Interviewer: The target is a putative quinol monooxygenase from Micrococcales.

Target sequence: MEHVDLIAAIDVTPGEVDAVRDLLAQYAEEVRSEAGNLRFEVYAADGEPSRILVVERYEDPAAFEVHLADPRNAAFNAALEDVLDGAGSRLTMLRRLV

Starting minibinder: SLFGEGEGEGEYDYTDEDIEELVKDIEDPDTAYIFAAMLRANREELKHAPPKKVKEALEKMAKDGNPNSIDNSPDFKALRAAR

Structure prediction before any mutation:
């Protein structure tokens, strides 16, 4: 079983941090309810509250595809783009070293 | 392979190999991975979208730099509406 690990980086306009945090709080509950989601943890970079990082893990590539096809994913991305005036998140796919 | 087909009326069956061909020229490997995963997740909805138009939409979205918003991209929505 090969997990899918990734980080989503969101650079938030300073006046919008609370709105994005609220969107993420609701969305995190939805993602964590997916049978194939193993991790969805939301952080702000220490000292940089407008730099949000989300650490995600899915059971396998098929579970990640289920997540991507979920209408709640599309709804979250639309809400995020609206708040950030067209910007979104940047994903980095991870390989575990240890 | 869909890239050898010249028909604009039928349905397109995007195999895993076709999807890899569609994303092969995307420079950022994370973007390529995400786009391939999105195409696989939306295979049924893309069955009326010609491969050339799919490739054009992916290239445009990659230039815009926001791969997470593929579902909300006007280009991707147009592909899904091409029934």
């Amino acid at each position: 079983m090969e997990h899918v690990d990734l980080i989503a980086a969101i650079d938030v306009t300073p006046g919008e941090v609370d709105a994005v945090r609220d969107l993420l709080a609701q969305y995190a509950e939805e993602v964590r309810s997916e049978a194939g989601n193993l991790r969805f943890e939301v952080y702000a970079a220490d000292g940089e509250p407008s730099r949000i990082l989300v650490v995600e893990r899915y059971e396998d590539p098929a579970a990640f595809e289920v997540h991507l096809a979920d209408p709640r994913n599309a709804a979250f991305n639309a809400a995020l783009e609206d708040v950030l005036d067209g910007a979104g998140s940047r994903l980095t796919m991870l390989r575990r070293l240890v | 392979s869909l890239f050898g087909e010249g028909e604009g009326e039928g349905e397109y069956d995007y195999t895993d190999e076709d999807i890899e061909e569609l994303v092969k020229d995307i420079e950022d490997p994370d973007t390529a991975y995400i786009f391939a995963a999105m195409l696989r997740a939306n295979r049924e909805e893309l069955k009326h979208a010609p491969p050339k138009k799919v490739k054009e939409a992916l290239e445009k979205m990659a230039k815009d730099g926001n791969p997470n918003s593929i579902d909300n991209s006007p280009d991707f929505k147009a592909l899904r509406a091409a029934r």

All structures and outcomes here are computed predictions, not laboratory measurements.

What does p.Asn72Ile, in a binder loop, do?

Designer: Predicted affinity is lower than for the starting design, which remains the incumbent, the best so far. Binder Asn72 hydrogen-bonds to the backbone of target Ala74. An isoleucine side chain cannot make that bond, which may explain the drop, but the variant has no reliable pose to check.

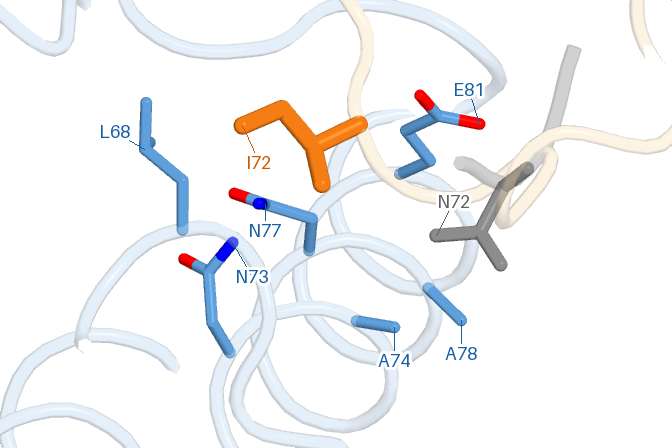
The p.Asn72Ile edit is laid onto the starting pose, with the old side chain gray, the new one orange, and target residues including Ala74 and Asn77 blue. The close-ups each come from a single predicted structure, whose polar contacts are dashed; the discussion ignores those that don't recur across predictions.

Interviewer: And p.Ala37Val, in the binder's second helix?

Designer: Predicted affinity is essentially unchanged, so the incumbent stays. Alanine only grazes target Glu65 and Leu68, while valine packs against both, and binder Ser69 gains contact with target Asn77. However, binder Arg40 loses its packing and salt bridge with target Glu65. The gains and losses may cancel.

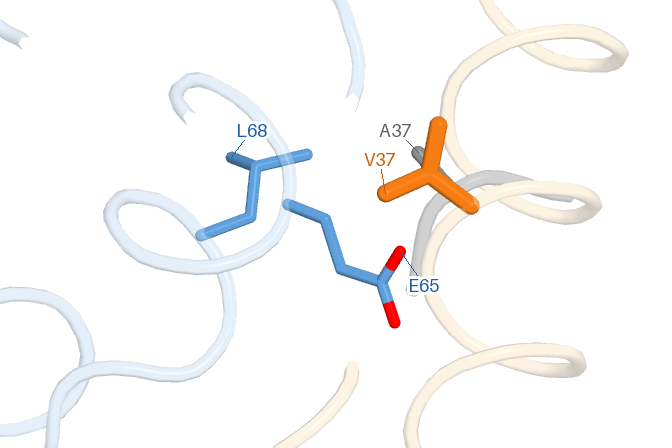
The p.Ala37Val edit is shown beside target Glu65 and Leu68.

Interviewer: How about p.Ala41Trp+p.Asn68Leu+p.Asn72Tyr, spanning that helix and the loop?

Designer: This design has much lower predicted affinity and cannot be placed with confidence. In the incumbent, Ala41 sits against target Glu65 and Ala69, where tryptophan may not fit. Leucine cannot reproduce binder Asn68's hydrogen bonds to target Ser89, and the asparagine that bonds to target Ala74 is also gone. No single edit can be blamed.

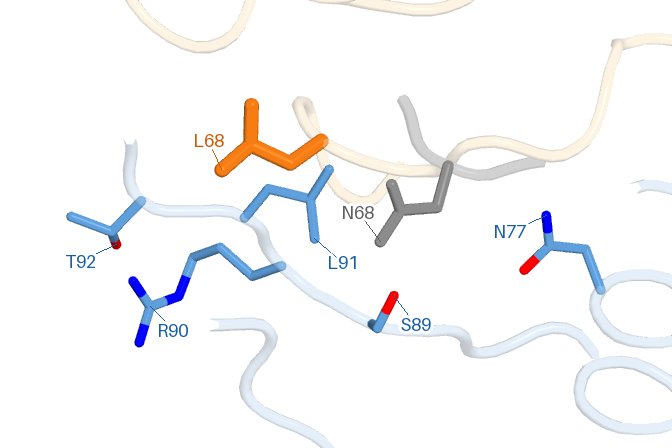
The p.Asn68Leu edit is overlaid on the starting pose near target Asn77, Ser89 and Leu91.

Interviewer: What happens with p.Asp30Glu, in the second helix?

Designer: It lowers predicted affinity. Binder Asp30 rests against target Thr92 and Met93 and hydrogen-bonds to the Met93 backbone. Glutamate keeps the charge but is one carbon longer, so it may overshoot that partner. Its own contacts are uncertain.

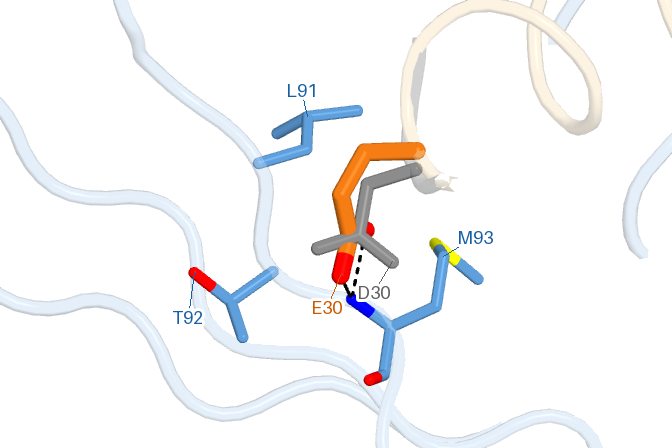
The p.Asp30Glu edit appears with target Leu91, Thr92 and Met93.

Interviewer: What about p.Ile34Lys+p.Asn68Thr+p.Asn72Met?

Designer: Predicted affinity is far lower, and no dependable pose emerges. Binder Ile34, in the second helix, packs against target Leu91, a hydrophobic partner that probably suits a charged lysine poorly. The design also replaces two hydrogen-bonding loop asparagines, so the causes cannot be separated.

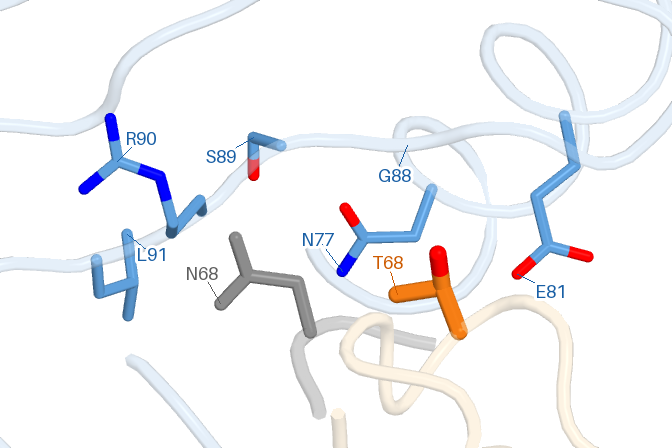
The p.Asn68Thr edit is laid onto the starting pose near target Asn77, Ser89 and Leu91.

Interviewer: And p.Ile34Tyr+p.Gly65Lys+p.Asn68Gln?

Designer: Predicted affinity is much higher, and this design becomes the incumbent. Binder Tyr34 keeps the contact with target Leu91, now with a broad aromatic side chain. In the loop, Lys65 brushes target Asp85, where glycine had no steady partner. Gln68 gives up asparagine's hydrogen bonds to target Asn77 and Ser89, but bonds to the Leu91 backbone while still packing against that residue.

Elsewhere, binder Asn72 gains a hydrogen bond and packing with target Glu81, while Arg40 loses its salt bridge and Asp30 its packing against target Met93. A better fit along the target strand carrying Leu91 is plausible, but the credit belongs to the edits as a set.

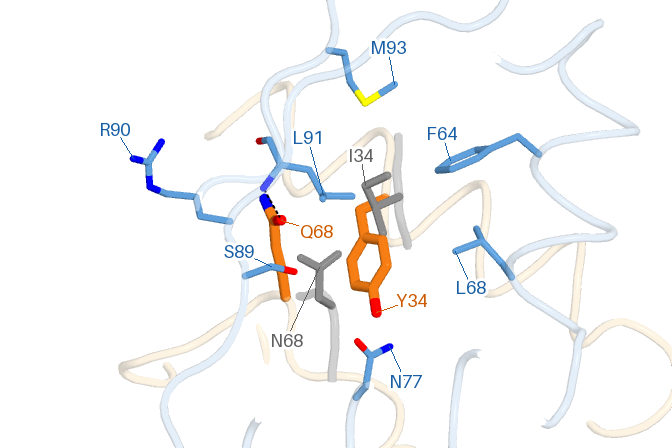
The p.Ile34Tyr+p.Asn68Gln edits are shown with target residues including Phe64, Leu68, Ser89 and Leu91.

Interviewer: On that incumbent, what does p.Asn42His do in the second helix?

Designer: It gives higher predicted affinity and is carried forward. Asparagine has no consistent target contact, whereas the histidine ring lies against target Ala69, and binder Arg40 recovers its salt bridge with target Glu65. These gains seem to outweigh the loss of binder Gln68's backbone bond to target Leu91 and Asn72's contacts with target Glu81.

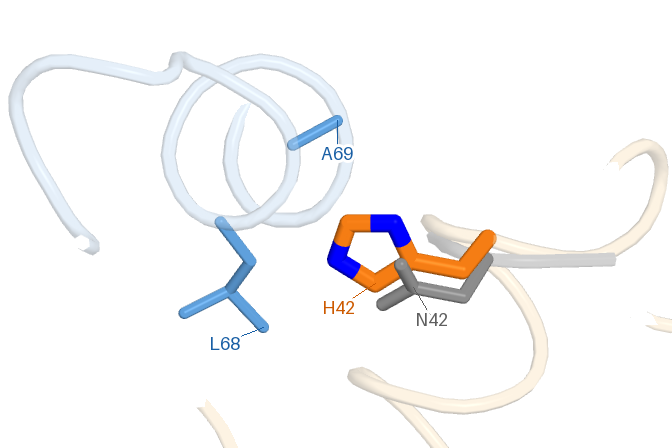
The p.Asn42His edit is drawn beside target Leu68 and Ala69.

Interviewer: How does p.Asp30Val+p.His42Pro+p.Asp71Pro fare?

Designer: Predicted affinity is sharply lower, with no trustworthy pose. Valine lacks the polar group that binder Asp30 offers to the target Met93 backbone. Proline at 42 removes the ring against target Ala69 and may distort the helix. In the binder loop, another proline replaces Asp71, which hydrogen-bonds to target Asn73 and Asn77 and touches Ala74. Any of these could contribute.

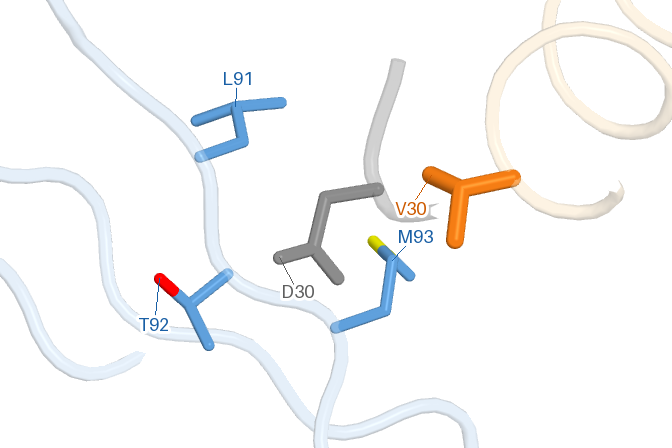
The p.Asp30Val edit is shown with target Leu91, Thr92 and Met93.

Interviewer: What about p.His42Glu alone?

Designer: That gives far lower predicted affinity. The packing against target Ala69 disappears, and glutamate only skims target Leu68. Binder Asp30 shifts its packing from target Leu91 to Met93, and binder Asn72 meets target Glu81. With asparagine also faring worse than histidine, this nonpolar spot seems to prefer a ring to an amide or carboxylate.

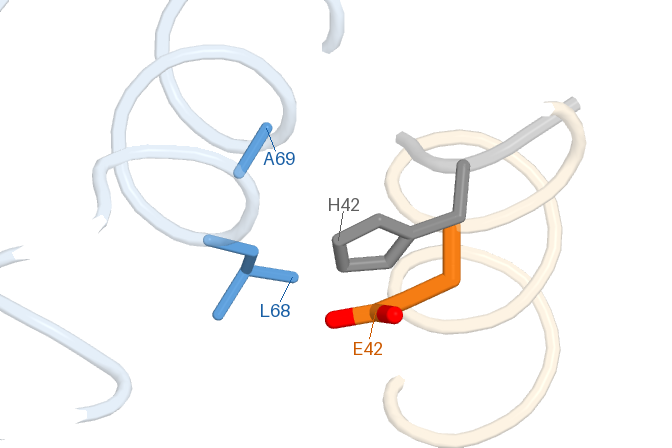
The p.His42Glu edit appears next to target Leu68 and Ala69.

Interviewer: What does p.Asn72Ile do on the current incumbent?

Designer: Here predicted affinity is much lower. Binder Asn72 only lightly touches target Ala74, Asn77 and Ala78, and isoleucine finds no steady partner. Binder Asp71 loses its hydrogen bond to target Asn77, His42 gains one to the target Leu68 backbone, and Asp30 again shifts from target Leu91 to Met93. Asparagine may help shape the loop, but these contacts do not fully explain so large a drop.

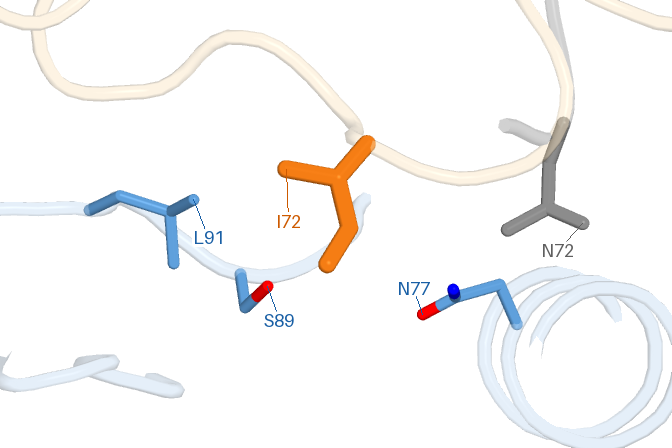
The p.Asn72Ile edit is shown near target Asn77, Ser89 and Leu91, with the old binder laid onto the new pose.

Interviewer: And p.Asp30Leu?

Designer: Predicted affinity ends up far lower, and the binder's placement is uncertain. In the incumbent, Asp30 packs against target Leu91 and Thr92 and bonds to the Met93 backbone. Leucine branches like aspartate but has a purely hydrocarbon side chain, so it probably leaves that backbone without a partner.

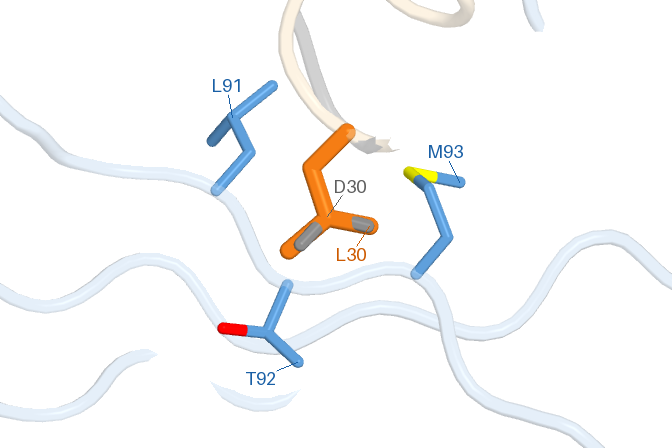
The p.Asp30Leu edit is overlaid on the earlier pose beside target Leu91, Thr92 and Met93.

Interviewer: What comes of p.Gln68Ser in the loop?

Designer: Predicted affinity is about level, and the incumbent keeps glutamine. The shorter serine contacts target Glu81 instead of Leu91, and binder Ser69 gains a hydrogen bond and packing with target Asn77. Meanwhile, binder Tyr34 and His42 lose contact with target Leu68 and Ala69, respectively, and Asp30 trades target Leu91 for Met93. The loop's new contacts may offset the helix's losses.

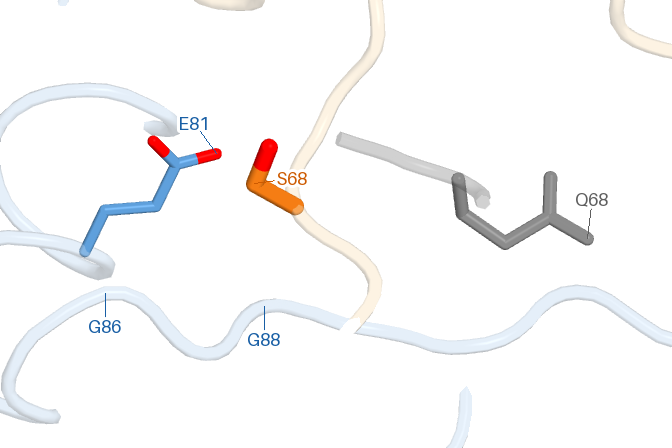
The p.Gln68Ser edit is drawn with target Glu81, Gly86 and Gly88, with the old binder laid onto the new pose.

Interviewer: How does p.Ala37Val behave in this background?

Designer: This time predicted affinity is much lower, without a reliable pose. Binder Ala37 now sits against target Phe64, apparently leaving little room for a branched side chain. An edit tolerated in one design can be costly once the surrounding interface changes.

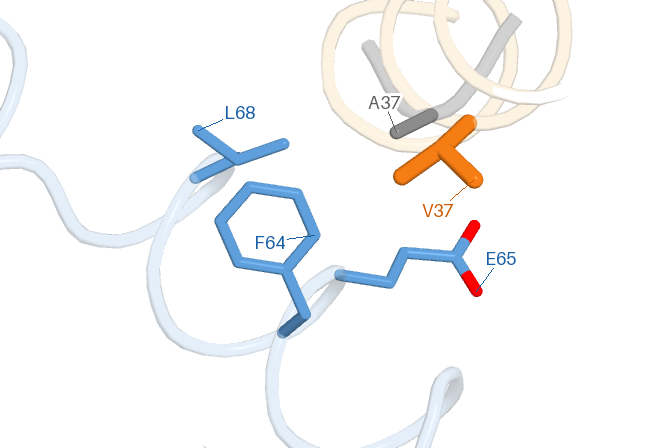
The p.Ala37Val edit appears with target Phe64, Glu65 and Leu68.

Interviewer: What about p.Asp30Gln?

Designer: Predicted affinity is lower. Glutamine keeps the bond to the target Met93 backbone and packs against Thr92 and Met93, but no longer against Leu91. Binder Asp71 also loses its packing with target Ala74. Since glutamate falls short too, aspartate's short reach seems to matter as well as its hydrogen bond.

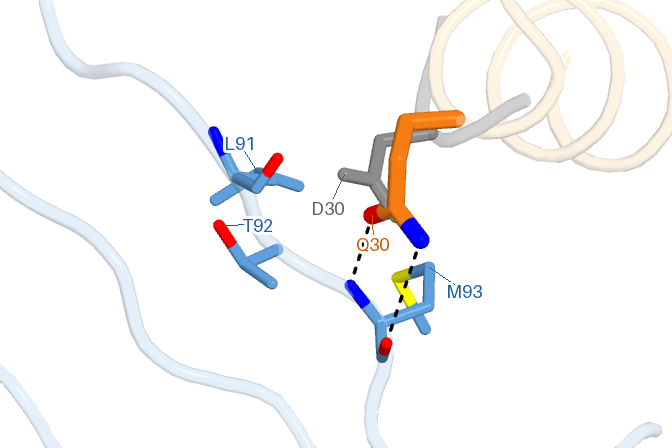
The p.Asp30Gln edit is shown beside target Leu91, Thr92 and Met93.

Interviewer: And p.Ala37Asn+p.Arg40Glu+p.Ala41Thr, all in the second helix?

Designer: The result is far lower predicted affinity and no well-defined pose. Larger polar groups replace the alanines that fit against target Phe64, Glu65 and Ala69. Glutamate at binder position 40 also puts a negative charge where arginine pairs with target Glu65. Crowding and repulsion are both plausible, though this design isolates neither.

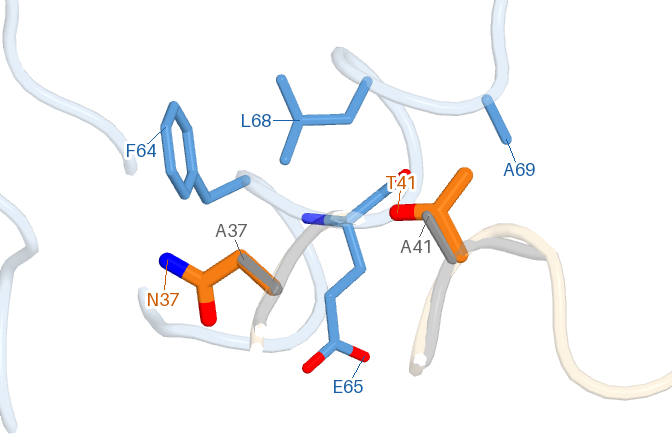
The p.Ala37Asn+p.Ala41Thr edits are laid onto the earlier pose with target Phe64, Glu65, Leu68 and Ala69.

Interviewer: What does p.Asp71Ile do in the loop?

Designer: Predicted affinity is higher, making this the incumbent. Isoleucine gives up aspartate's hydrogen bonds to target Asn73 and Asn77 but keeps the packing against Ala74. Binder Gln68 regains its bond to the target Leu91 backbone, while Tyr34 loses contact with target Leu68. A hydrophobic side chain may suit the alanine better, and it avoids the cost of stripping water from a charge.

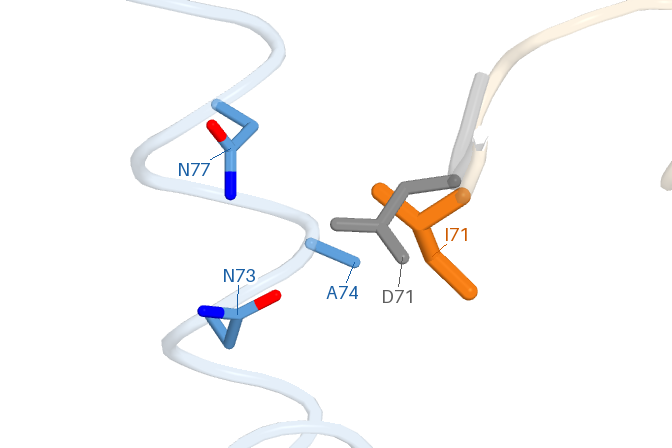
The p.Asp71Ile edit is drawn with target Asn73, Ala74 and Asn77.

Interviewer: Which design is best overall?

Designer: This incumbent, carrying p.Ile34Tyr+p.Asn42His+p.Gly65Lys+p.Asn68Gln+p.Asp71Ile. Its predicted affinity is much higher than the starting design's, and its interface is modelled with confidence.

Final sequence: SLFGEGEGEGEYDYTDEDIEELVKDIEDPDTAYYFAAMLRAHREELKHAPPKKVKEALEKMAKDKNPQSIINSPDFKALRAAR

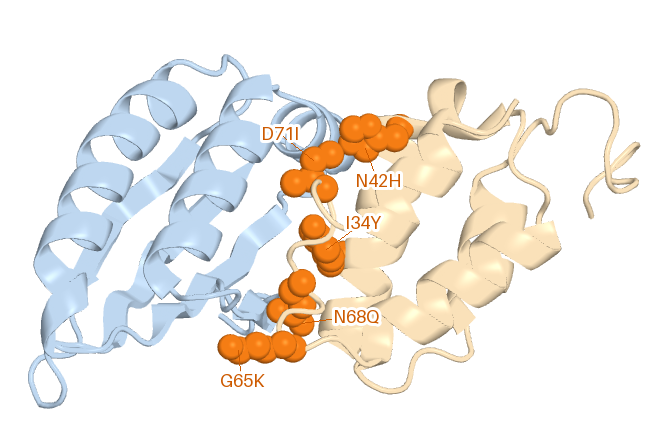
The whole final complex shows the target in pale blue and the binder in pale orange, with side chains that differ from the start as orange spheres.

Interviewer: So what does this target want from a binder?

Designer: The predictions favor a helix that covers both the target's helical patch, from Phe64 to Ala69, and its strand, from Leu91 to Met93. On the binder, that means a short, hydrogen-bonding aspartate at 30, Tyr33 against target Phe64 and Met93, Tyr34 against target Leu91, and Met38 against target Leu68. Small alanines fit at 37 and 41, Arg40 pairs with target Glu65, and a histidine ring at 42 covers target Ala69.

In the binder loop, they favor hydrophobic isoleucine at 71 and polar asparagine at 72, both meeting target Ala74. Binder Lys65 and Gln68 bond to the backbone of target Asp85 and Leu91, respectively, and Ser69 bonds to target Asn77 and Glu81. The gain from Tyr34, Lys65 and Gln68 is seen only as a group, and serine does about as well at 68.

The predictions argue against longer or nonpolar side chains at binder position 30, glutamate at 42, isoleucine at 72, and valine at 37 once that position meets target Phe64. Bulk at 41, charge reversal at 40, lysine at 34 and prolines at the interface also look risky, though that evidence comes only from combined edits.